Engineer: The target is the TNase-like domain-containing protein from Halieaceae bacterium, and the binder is a nanobody.

Target sequence: MGRLLLFTLLLCTLGANAQTVQDGDSIIRGDGVRVRLYGIDAPEKDQPYGREARRVLKQYMPLVAKMKEYDEDRYGRLVVELFTEDNKSINAAMICSGAAWWYEYYAPDRPQFKQCQEDAQRSKRGLWAEEDVVAPWEWRRR

Starting nanobody: EVQLVESGGGVVQPGGSLRLSCVASRIISGAPFMAWYRQTPGNQRDWLATIFPHDYTLYADSVKGRFTVSRDNAKNTVYLQMNSLRPEDTALYYCRDLLKKYWGQGTLVTVSS

Modelled complex:
């Protein structure tokens, strides 16, 4: 516990070290570990709002103070939920800001993520202000 | 030298309302992540609310439905509208820039009959 808390504090201190946001749901850490955000799916780079979704995640990265690890996915990425020092989910904030979809298939029992998506849709936030909204998993089939 | 300035605190009766303001200096202009906290003597600062990009907001259960955070980016100002105030809301209220880790000086809210 104490050594993990020290690493968490060092991560906050090392937050100025290079972490590369790949897109709205993927990060490469400074140690080279590929990271995928649990339960969300952001627009693809070539999809409407894709570049903006990446920018939104990049804005959130300095707030990361804690991380919950899930299993690796089939591509060897570390699947995580990221949190602020006030224990607020950044994964949820990506959905609530309209920067990502709730990926119900992988996170079916996350009422916060569902509520975030419904709220973002109702308020026409982010990607939900676009004319013809297409889910990223549907976009990838085109 | 102060980067954030809170104002709008004062004495108010139970059930009353106040609107706090937090004005950011030009060096933190466009601060997308702002939060409000409060502190009573002898206690740690309690998180109350955060405003994220695209005006996504979160609230602590103790203030949900009574307090509303908002911003005016043209004025570099974040607001905390406090309604239905109670004696237990008496505290020193702080805003914080979560990216720059700046704290304001605080503004005192006293709720008393």
């Amino acid at each position: 516990m104490g050594r993990l808390l020290l690493f968490t504090l060092l991560l906050c201190t090392l937050g100025a070290n290079a972490q590369t946001v790949q897109d709205g749901d993927s990060i490469i850490r400074g140690d080279g570990v590929r990271v995928r955000l649990y339960g969300i799916d952001a627009p693809e780079k070539d999809q409407p709002y894709g570049r903006e979704a990446r920018r939104v995640l990049k804005q959130y990265m300095p707030l990361v103070a804690k991380m919950k690890e899930y299993d690796e996915d089939r591509y060897g990425r570390l699947v995580v939920e990221l949190f602020t020092e006030d224990n607020k989910s950044i994964n949820a904030a990506m959905i609530c800001s309209g920067a990502a979809w709730w990926y119900e298939y992988y996170a079916p029992d996350r009422p916060q993520f569902k509520q975030c998506q419904e709220d973002a849709q109702r308020s026409k936030r982010g990607l939900w202000a676009e004319e013809d909204v297409v889910a990223p998993w549907e976009w990838r089939r085109r | 030298e102060v980067q954030l300035v809170e104002s709008g605190g004062g004495v108010v009766q139970p059930g009353g309302s106040l609107r706090l303001s937090c004005v950011a200096s030009r060096i933190i202009s466009g601060a997308p992540f702002m939060a409000w906290y409060r502190q009573t003597p002898g206690n740690q600062r309690d998180w109350l609310a955060t405003i994220f990009p695209h005006d996504y907001t979160l609230y602590a259960d103790s203030v949900k439905g009574r307090f509303t955070v908002s911003r005016d980016n043209a004025k570099n100002t974040v607001y905390l509208q406090m309604n239905s105030l109670r004696p237990e809301d008496t505290a020193l209220y702080y805003c914080r820039d979560l990216l720059k880790k700046y704290w304001g000086q605080g503004t005192l809210v006293t709720v008393s009959s």

Analyst: Every structure and every outcome we discuss is computed, so statements about binding are model predictions, not experimental findings. Residues are numbered sequentially along each chain.

Engineer: The first trial is p.His54Leu, in CDR2. What does the histidine do in the starting design?

Analyst: Very little: it sits only loosely near the target's Tyr49, Val56, Ser97 and Arg125. The change comes out ahead in the prediction by a plain margin, so Leu54 is carried forward. The leucine rests against Val56, Ser97 and Tyr49, and the neighbouring Pro53 and Tyr56 gain contacts too. There is a price: the binder's Tyr37, Trp47 and Arg96 lose contacts with the target's acidic Asp86 and Glu85. A likely reason for the gain is that a greasy side chain suits the surface around Val56 better than a polar one.

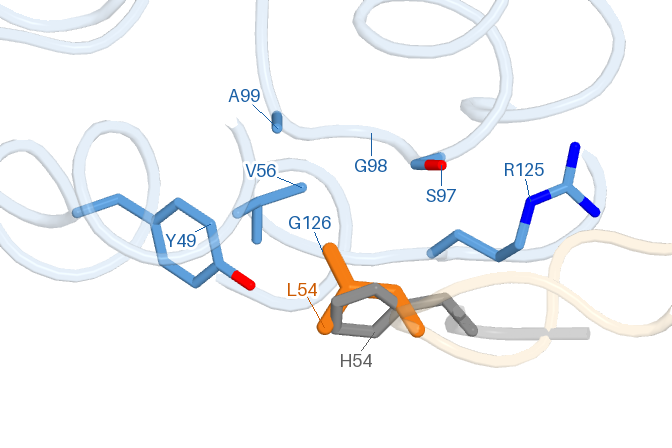
p.His54Leu, with the old side chain in gray, the new one in orange and target residues, including Tyr49, Val56, Ser97 and Arg125, in blue. Each close-up shows one of several predicted models, with close polar atoms joined by dashes; the text counts only contacts that most of the models share.

Engineer: On that new incumbent, p.Leu58Asp is tried, also in CDR2. Leu58 lies against the target's Lys88. Does an acid do better there?

Analyst: Yes, it comes out far ahead in the prediction, and Asp58 joins the incumbent. The aspartate forms a salt bridge with Lys88. The inference is simple: a negative charge answers the lysine's positive charge, which leucine cannot do.

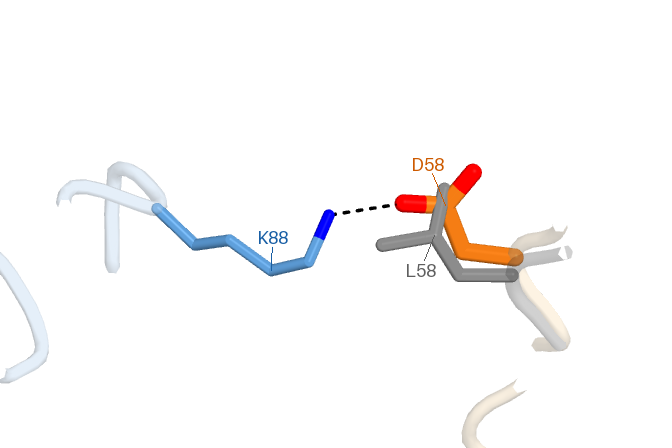
p.Leu58Asp beside the target's Lys88.

Engineer: Now CDR1, with p.Phe33Leu. The phenylalanine touches Gln59, Tyr60 and Leu63 on the target. Is another hydrophobic residue good enough?

Analyst: Not here. The change comes out behind in the prediction, and the incumbent stays. Leu33 reaches only Leu63, losing Gln59 and Tyr60. It keeps the greasy character but lacks the aromatic ring, which probably accounts for the narrower contact.

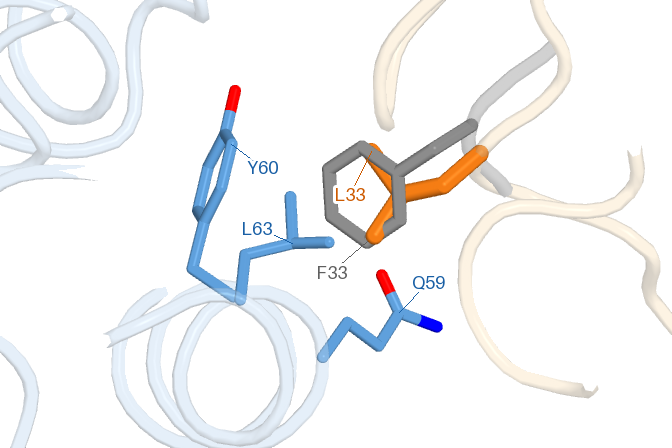
p.Phe33Leu near the target's Gln59, Tyr60 and Leu63.

Engineer: p.Leu99Arg moves to CDR3. Leu99 sits against the target's Pro62 and Leu63. What happens when that becomes a charged residue?

Analyst: The design falls behind in the prediction, so Leu99 is kept. Arg99 still touches Leu63 but no longer Pro62, and it finds no charged partner. Placing a charge against two hydrophobic residues without a salt bridge in return is a plausible cause.

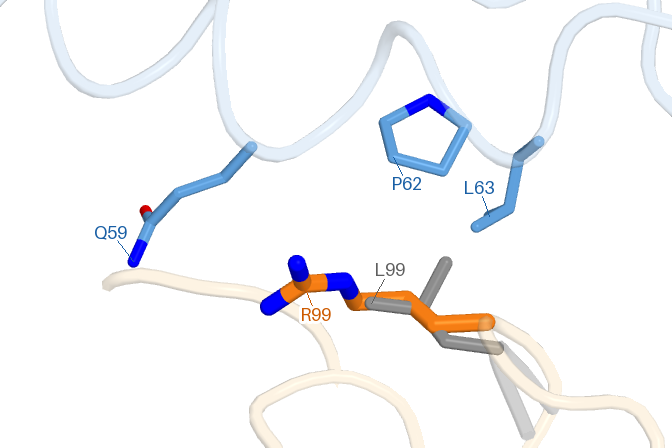
p.Leu99Arg near the target's Gln59, Pro62 and Leu63.

Engineer: Back to CDR2 for p.Asp58Asn. Asp58 now holds the salt bridge with Lys88, and asparagine is close to it in size but neutral. How much does the charge matter?

Analyst: A great deal, it seems: the variant comes out far behind in the prediction, and Asp58 remains. Asn58 keeps only a loose approach to Lys88, and Tyr56 also loses its contact with the target's Ala93. Since the two side chains are so alike in size, the lost charge is the likeliest reason.

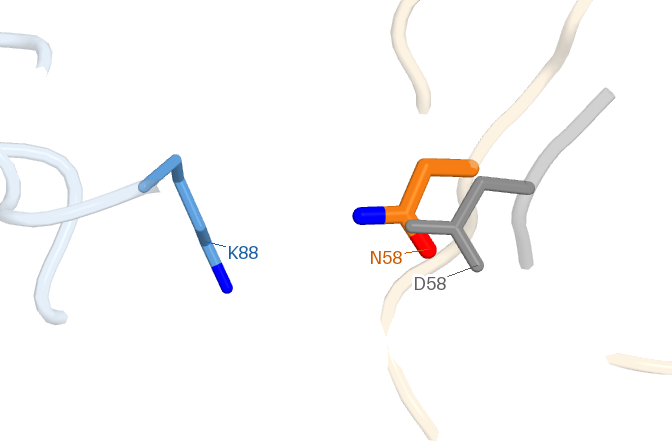
p.Asp58Asn beside the target's Lys88.

Engineer: p.Leu98Arg is in CDR3, next to Leu99. Leu98 only grazes the target's Leu63. Is there anything for an arginine to find?

Analyst: There is a partner, but no clear benefit: the variant comes out level with the incumbent in the prediction and is not carried forward. Arg98 makes a salt bridge with the target's Asp86, while the binder's Pro32 loses its contact with Gln59. The new charge pair may be offset by what is lost elsewhere, though the contacts don't settle it.

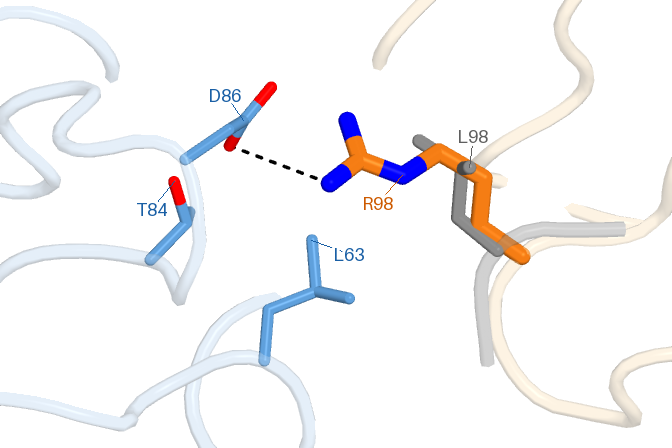
p.Leu98Arg near the target's Leu63, Thr84 and Asp86.

Engineer: Position 33 again, with p.Phe33Tyr. Phe33 still covers Gln59, Tyr60 and Leu63, and tyrosine keeps the ring while adding a hydroxyl.

Analyst: That small addition comes out far behind in the prediction, and Phe33 stays. The tyrosine side chain does gain a hydrogen bond to the backbone of Gln59, and it still touches Gln59 and Leu63, but it loses Tyr60. Contacts made by Pro32, Pro53 and Tyr56 go as well. The extra polar group perhaps fits poorly in this mostly hydrophobic spot, and one hydrogen bond doesn't make up for it.

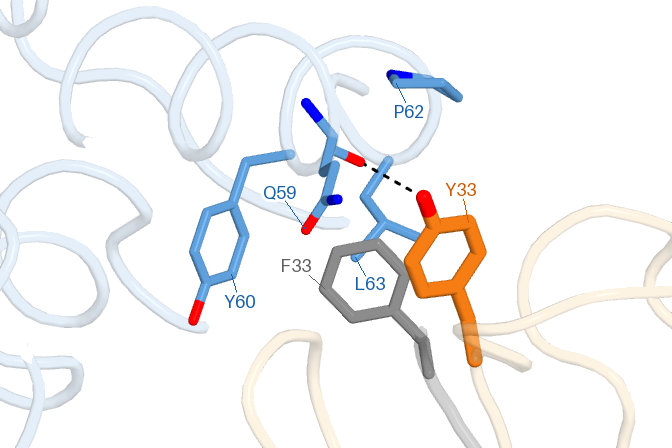
p.Phe33Tyr near the target's Gln59, Tyr60, Pro62 and Leu63.

Engineer: p.Tyr56Lys, in CDR2, removes a ring that touches Ala93, Cys96, Ser97 and Arg125 of the target. Can a long, charged chain stand in?

Analyst: The prediction says no: the variant comes out far behind, and Tyr56 is retained. The model can't settle on a reliable placement for the complex, so there are no new contacts to interpret. One likely factor is that lysine brings a positive charge near the target's Arg125 and gives up the aromatic surface.

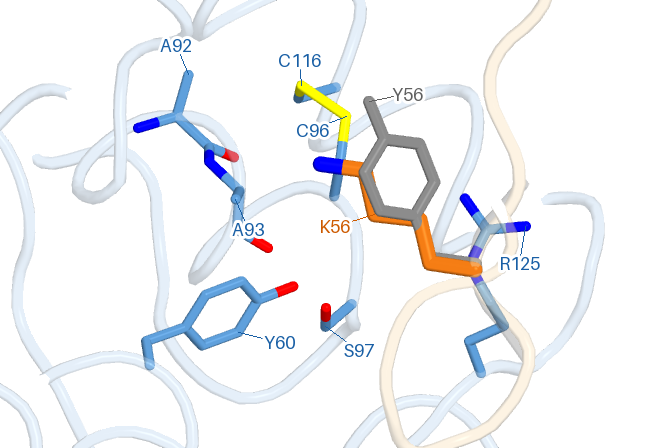
p.Tyr56Lys laid onto the earlier design's pose, near target residues including Tyr60, Ala93, Cys96, Ser97 and Arg125.

Engineer: p.Tyr56Gln starts from the same four contacts, but glutamine is neutral. Does removing the charge rescue the position?

Analyst: It doesn't. This change also comes out far behind in the prediction, again without a dependable pose, and the incumbent is unchanged. With no charge to blame, loss of the aromatic ring looks like the more general problem.

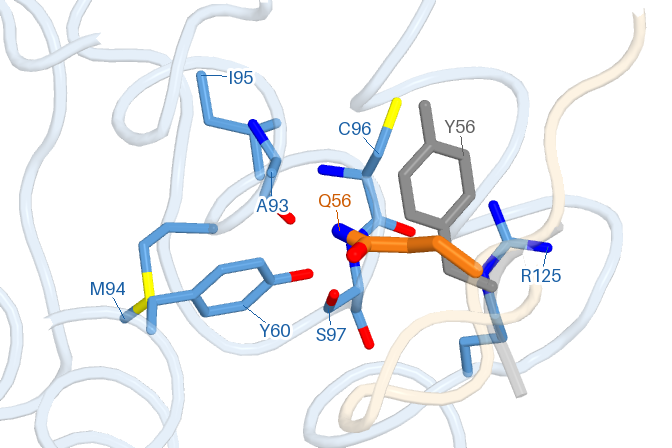
p.Tyr56Gln laid onto the earlier design's pose, near target residues including Tyr60, Ala93, Cys96, Ser97 and Arg125.

Engineer: Then p.Tyr56Glu, replacing the same tyrosine. A negative charge could at least attract Arg125.

Analyst: Even so, it comes out far behind in the prediction, and Tyr56 holds its place. The model once more gives no pose worth trusting, so whether the glutamate meets Arg125 can't be read. Any attraction between the charges evidently doesn't compensate, in the model, for losing the tyrosine.

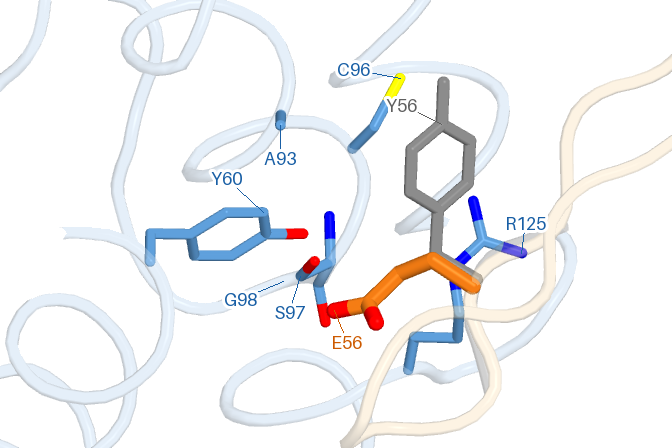
p.Tyr56Glu laid onto the earlier design's pose, near target residues including Tyr60, Ala93, Cys96, Ser97 and Arg125.

Engineer: p.Phe52Trp, also in CDR2, swaps one aromatic residue for a larger one. Phe52 rests on the target's Tyr60. Does more surface help?

Analyst: The larger ring comes out behind in the prediction, and Phe52 stays. Trp52 in fact touches more of the target: Tyr60, Leu63, Thr84, Lys88, Ile90 and Ala93. But the whole pose shifts, and Phe33 loses Gln59 and Tyr60 while Pro32 loses Gln59. The tryptophan's bulk probably forces that rearrangement, so its own added contacts come at its neighbours' expense.

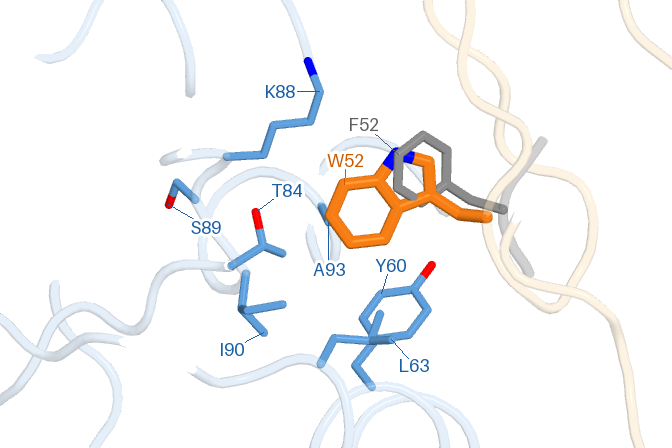
p.Phe52Trp near the target's Tyr60, Leu63, Thr84, Lys88, Ser89, Ile90 and Ala93.

Engineer: p.Asp55Glu lengthens an acidic side chain in CDR2. Asp55 comes only distantly near Arg125. Is the extra length enough to reach it?

Analyst: Apparently not. The variant comes out even with the incumbent in the prediction and isn't adopted. Glu55 remains as loosely placed near Arg125 as the aspartate was, which fits the lack of any real difference.

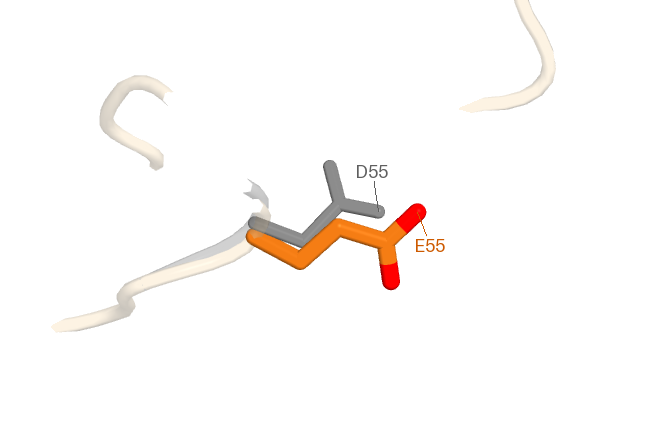
p.Asp55Glu, with no target residue close enough to be drawn.

Engineer: p.Phe33Trp puts the largest aromatic residue into CDR1, where Phe33 touches Gln59, Tyr60 and Leu63.

Analyst: It comes out far behind in the prediction, leaving Phe33 in place. Trp33 holds on to Gln59 and Leu63 but drops Tyr60. Pro32 and Pro53 lose their contacts with Gln59, and Pro53's backbone loses its hydrogen bond to Ser97. Excess size is a reasonable explanation, with the bulkier ring disturbing the loops around it.

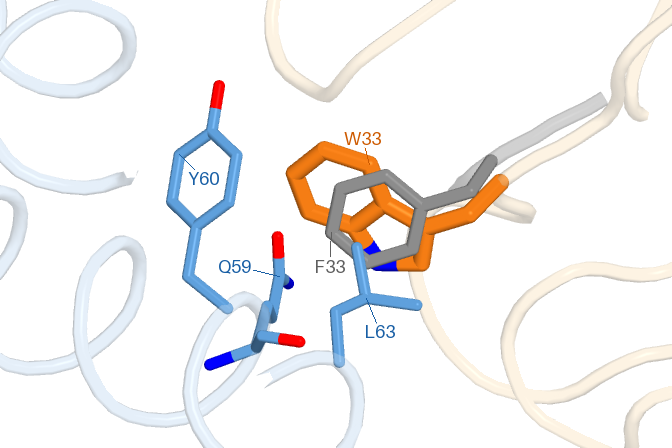
p.Phe33Trp near the target's Gln59, Tyr60 and Leu63.

Engineer: p.Pro53Leu is in CDR2. Pro53 touches Gln59 and Tyr60, and its backbone hydrogen-bonds to Ser97. What does the more flexible leucine do?

Analyst: It comes out ahead in the prediction by a plain margin, and Leu53 enters the incumbent. The leucine keeps Gln59 and Tyr60 and adds Val56, while its backbone hydrogen-bonds to both Tyr60 and Ser97. Tyr37 and Trp47 also regain contact with Asp86, although Pro32 loses Gln59 and Tyr56 loses Ser97. Leucine's longer hydrophobic side chain likely helps it reach Val56.

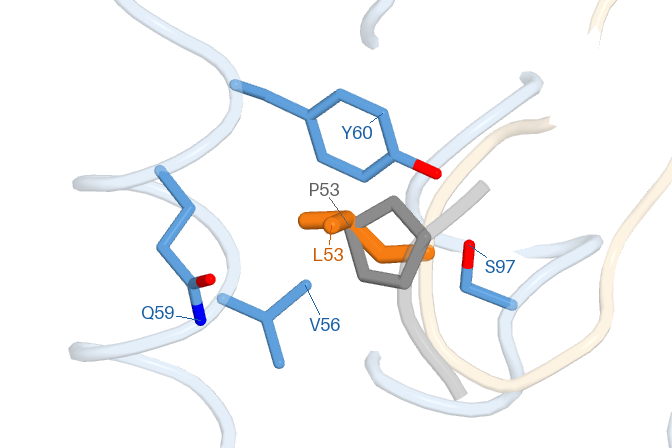
p.Pro53Leu near the target's Val56, Gln59, Tyr60 and Ser97.

Engineer: If hydrophobic reach helps, p.Leu53Phe offers more of it. Leu53 now has Val56, Gln59 and Tyr60, plus those two backbone hydrogen bonds.

Analyst: The change comes out far behind in the prediction, and Leu53 is kept. Phe53 still meets Val56 and Tyr60 but loses Gln59 and both backbone hydrogen bonds. Leu54 gains Arg125, yet Phe52 loses Lys88 and Leu98 loses Leu63. The ring is probably too bulky to let the loop keep its backbone bonds.

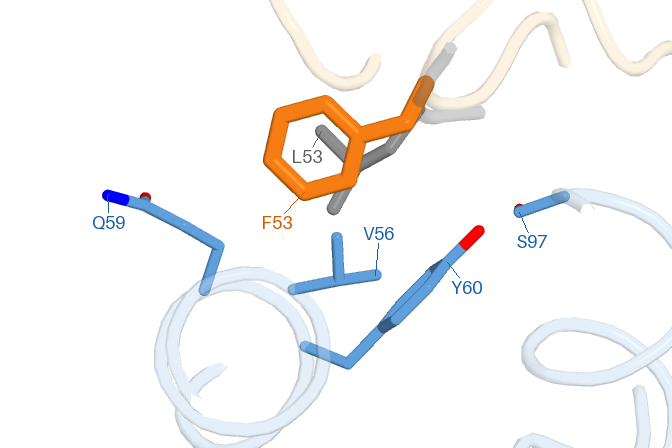
p.Leu53Phe near the target's Val56, Gln59, Tyr60 and Ser97.

Engineer: p.Asp55Gln returns to the acid that lies loosely near Arg125, this time removing its charge.

Analyst: The two designs come out level in the prediction, so Asp55 stays. Gln55 is no closer to Arg125 than before. With so little contact either way, it makes sense that the charge hardly counts here.

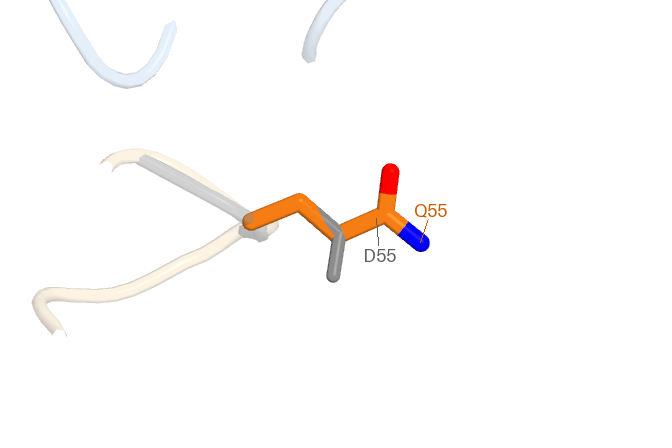
p.Asp55Gln, with no target residue close enough to be drawn.

Engineer: p.Tyr56Val tests a small hydrophobic side chain. In the current incumbent, Tyr56 touches Ala93, Cys96 and Arg125.

Analyst: Valine comes out behind in the prediction, and the tyrosine remains. Val56 touches Cys96, Ser97 and Arg125 but not Ala93. Asp58 adds contact with Lys88, while Leu53 loses both backbone hydrogen bonds and Leu98 loses Leu63. Valine's smaller size and missing ring are the likely weakness, though it does give a readable pose, unlike the three polar replacements.

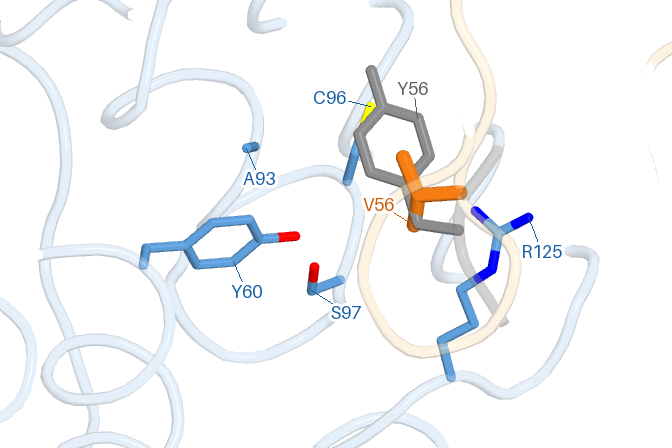
p.Tyr56Val near the target's Tyr60, Ala93, Cys96, Ser97 and Arg125.

Engineer: p.Phe33Asn brings a small polar residue to CDR1, in place of the ring on Gln59, Tyr60 and Leu63.

Analyst: This comes out far behind in the prediction, and Phe33 is kept. Asn33 touches only Leu63. Leu53 loses both backbone hydrogen bonds, and Leu98 loses Leu63. Asparagine offers neither the ring nor the hydrophobic surface, which probably explains the drop.

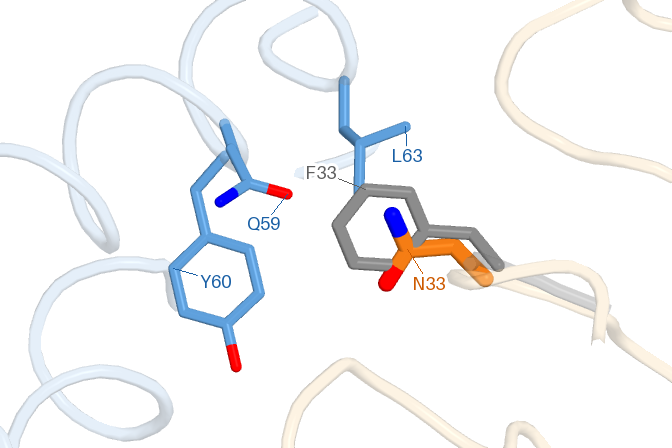
p.Phe33Asn near the target's Gln59, Tyr60 and Leu63.

Engineer: That closes the trials. Which design is the overall best?

Analyst: It is the starting nanobody with p.His54Leu/p.Leu58Asp/p.Pro53Leu, and it comes out far ahead of the start in the prediction, with a confidently modelled interface.

Final nanobody: EVQLVESGGGVVQPGGSLRLSCVASRIISGAPFMAWYRQTPGNQRDWLATIFLLDYTDYADSVKGRFTVSRDNAKNTVYLQMNSLRPEDTALYYCRDLLKKYWGQGTLVTVSS

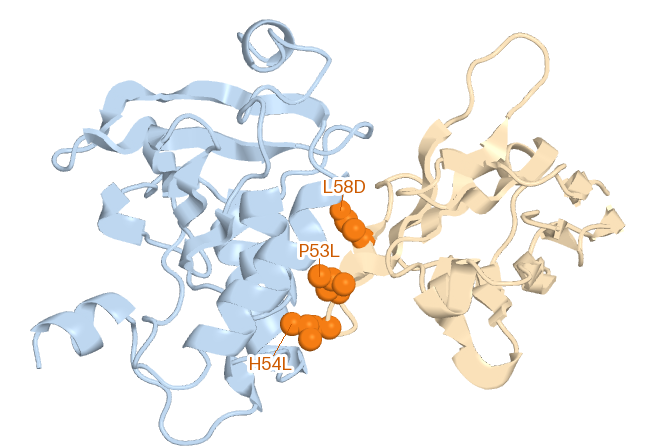
The whole final complex, with the target in pale blue, the binder in pale orange and the side chains that differ from the start as orange spheres.

Engineer: So what does this target want from a binder?

Analyst: The predictions favor a hydrophobic centre with charges matched at its edge. At the centre, position 33 wants phenylalanine: leucine, tyrosine, tryptophan and asparagine all fall behind. Position 56 wants tyrosine, since valine is worse and lysine, glutamine and glutamate are far worse. Position 52 favors phenylalanine over tryptophan, the only alternative tried.

Engineer: And the positions that changed?

Analyst: Leucine suits position 53, ahead of both proline and phenylalanine, where it meets Val56, Gln59 and Tyr60. Leucine also beats histidine at 54, though nothing else is tried there. Position 58 needs a negative charge facing Lys88; both leucine and asparagine do far worse than aspartate.

Engineer: What about CDR3 and the rest?

Analyst: Leu99 should stay hydrophobic against Pro62 and Leu63, judging by the one arginine tried. Positions 55 and 98 look tolerant, so they offer little gain from the changes seen. In the final model, Arg96 and Lys101 form salt bridges with Glu85, and Tyr37 and Trp47 contact Asp86; these four are never varied, so their importance is only suggested. The things to avoid are polar replacements at 33 and 56, oversized rings at 33, 52 and 53, and the assumption that one new hydrogen bond or salt bridge ensures a better design.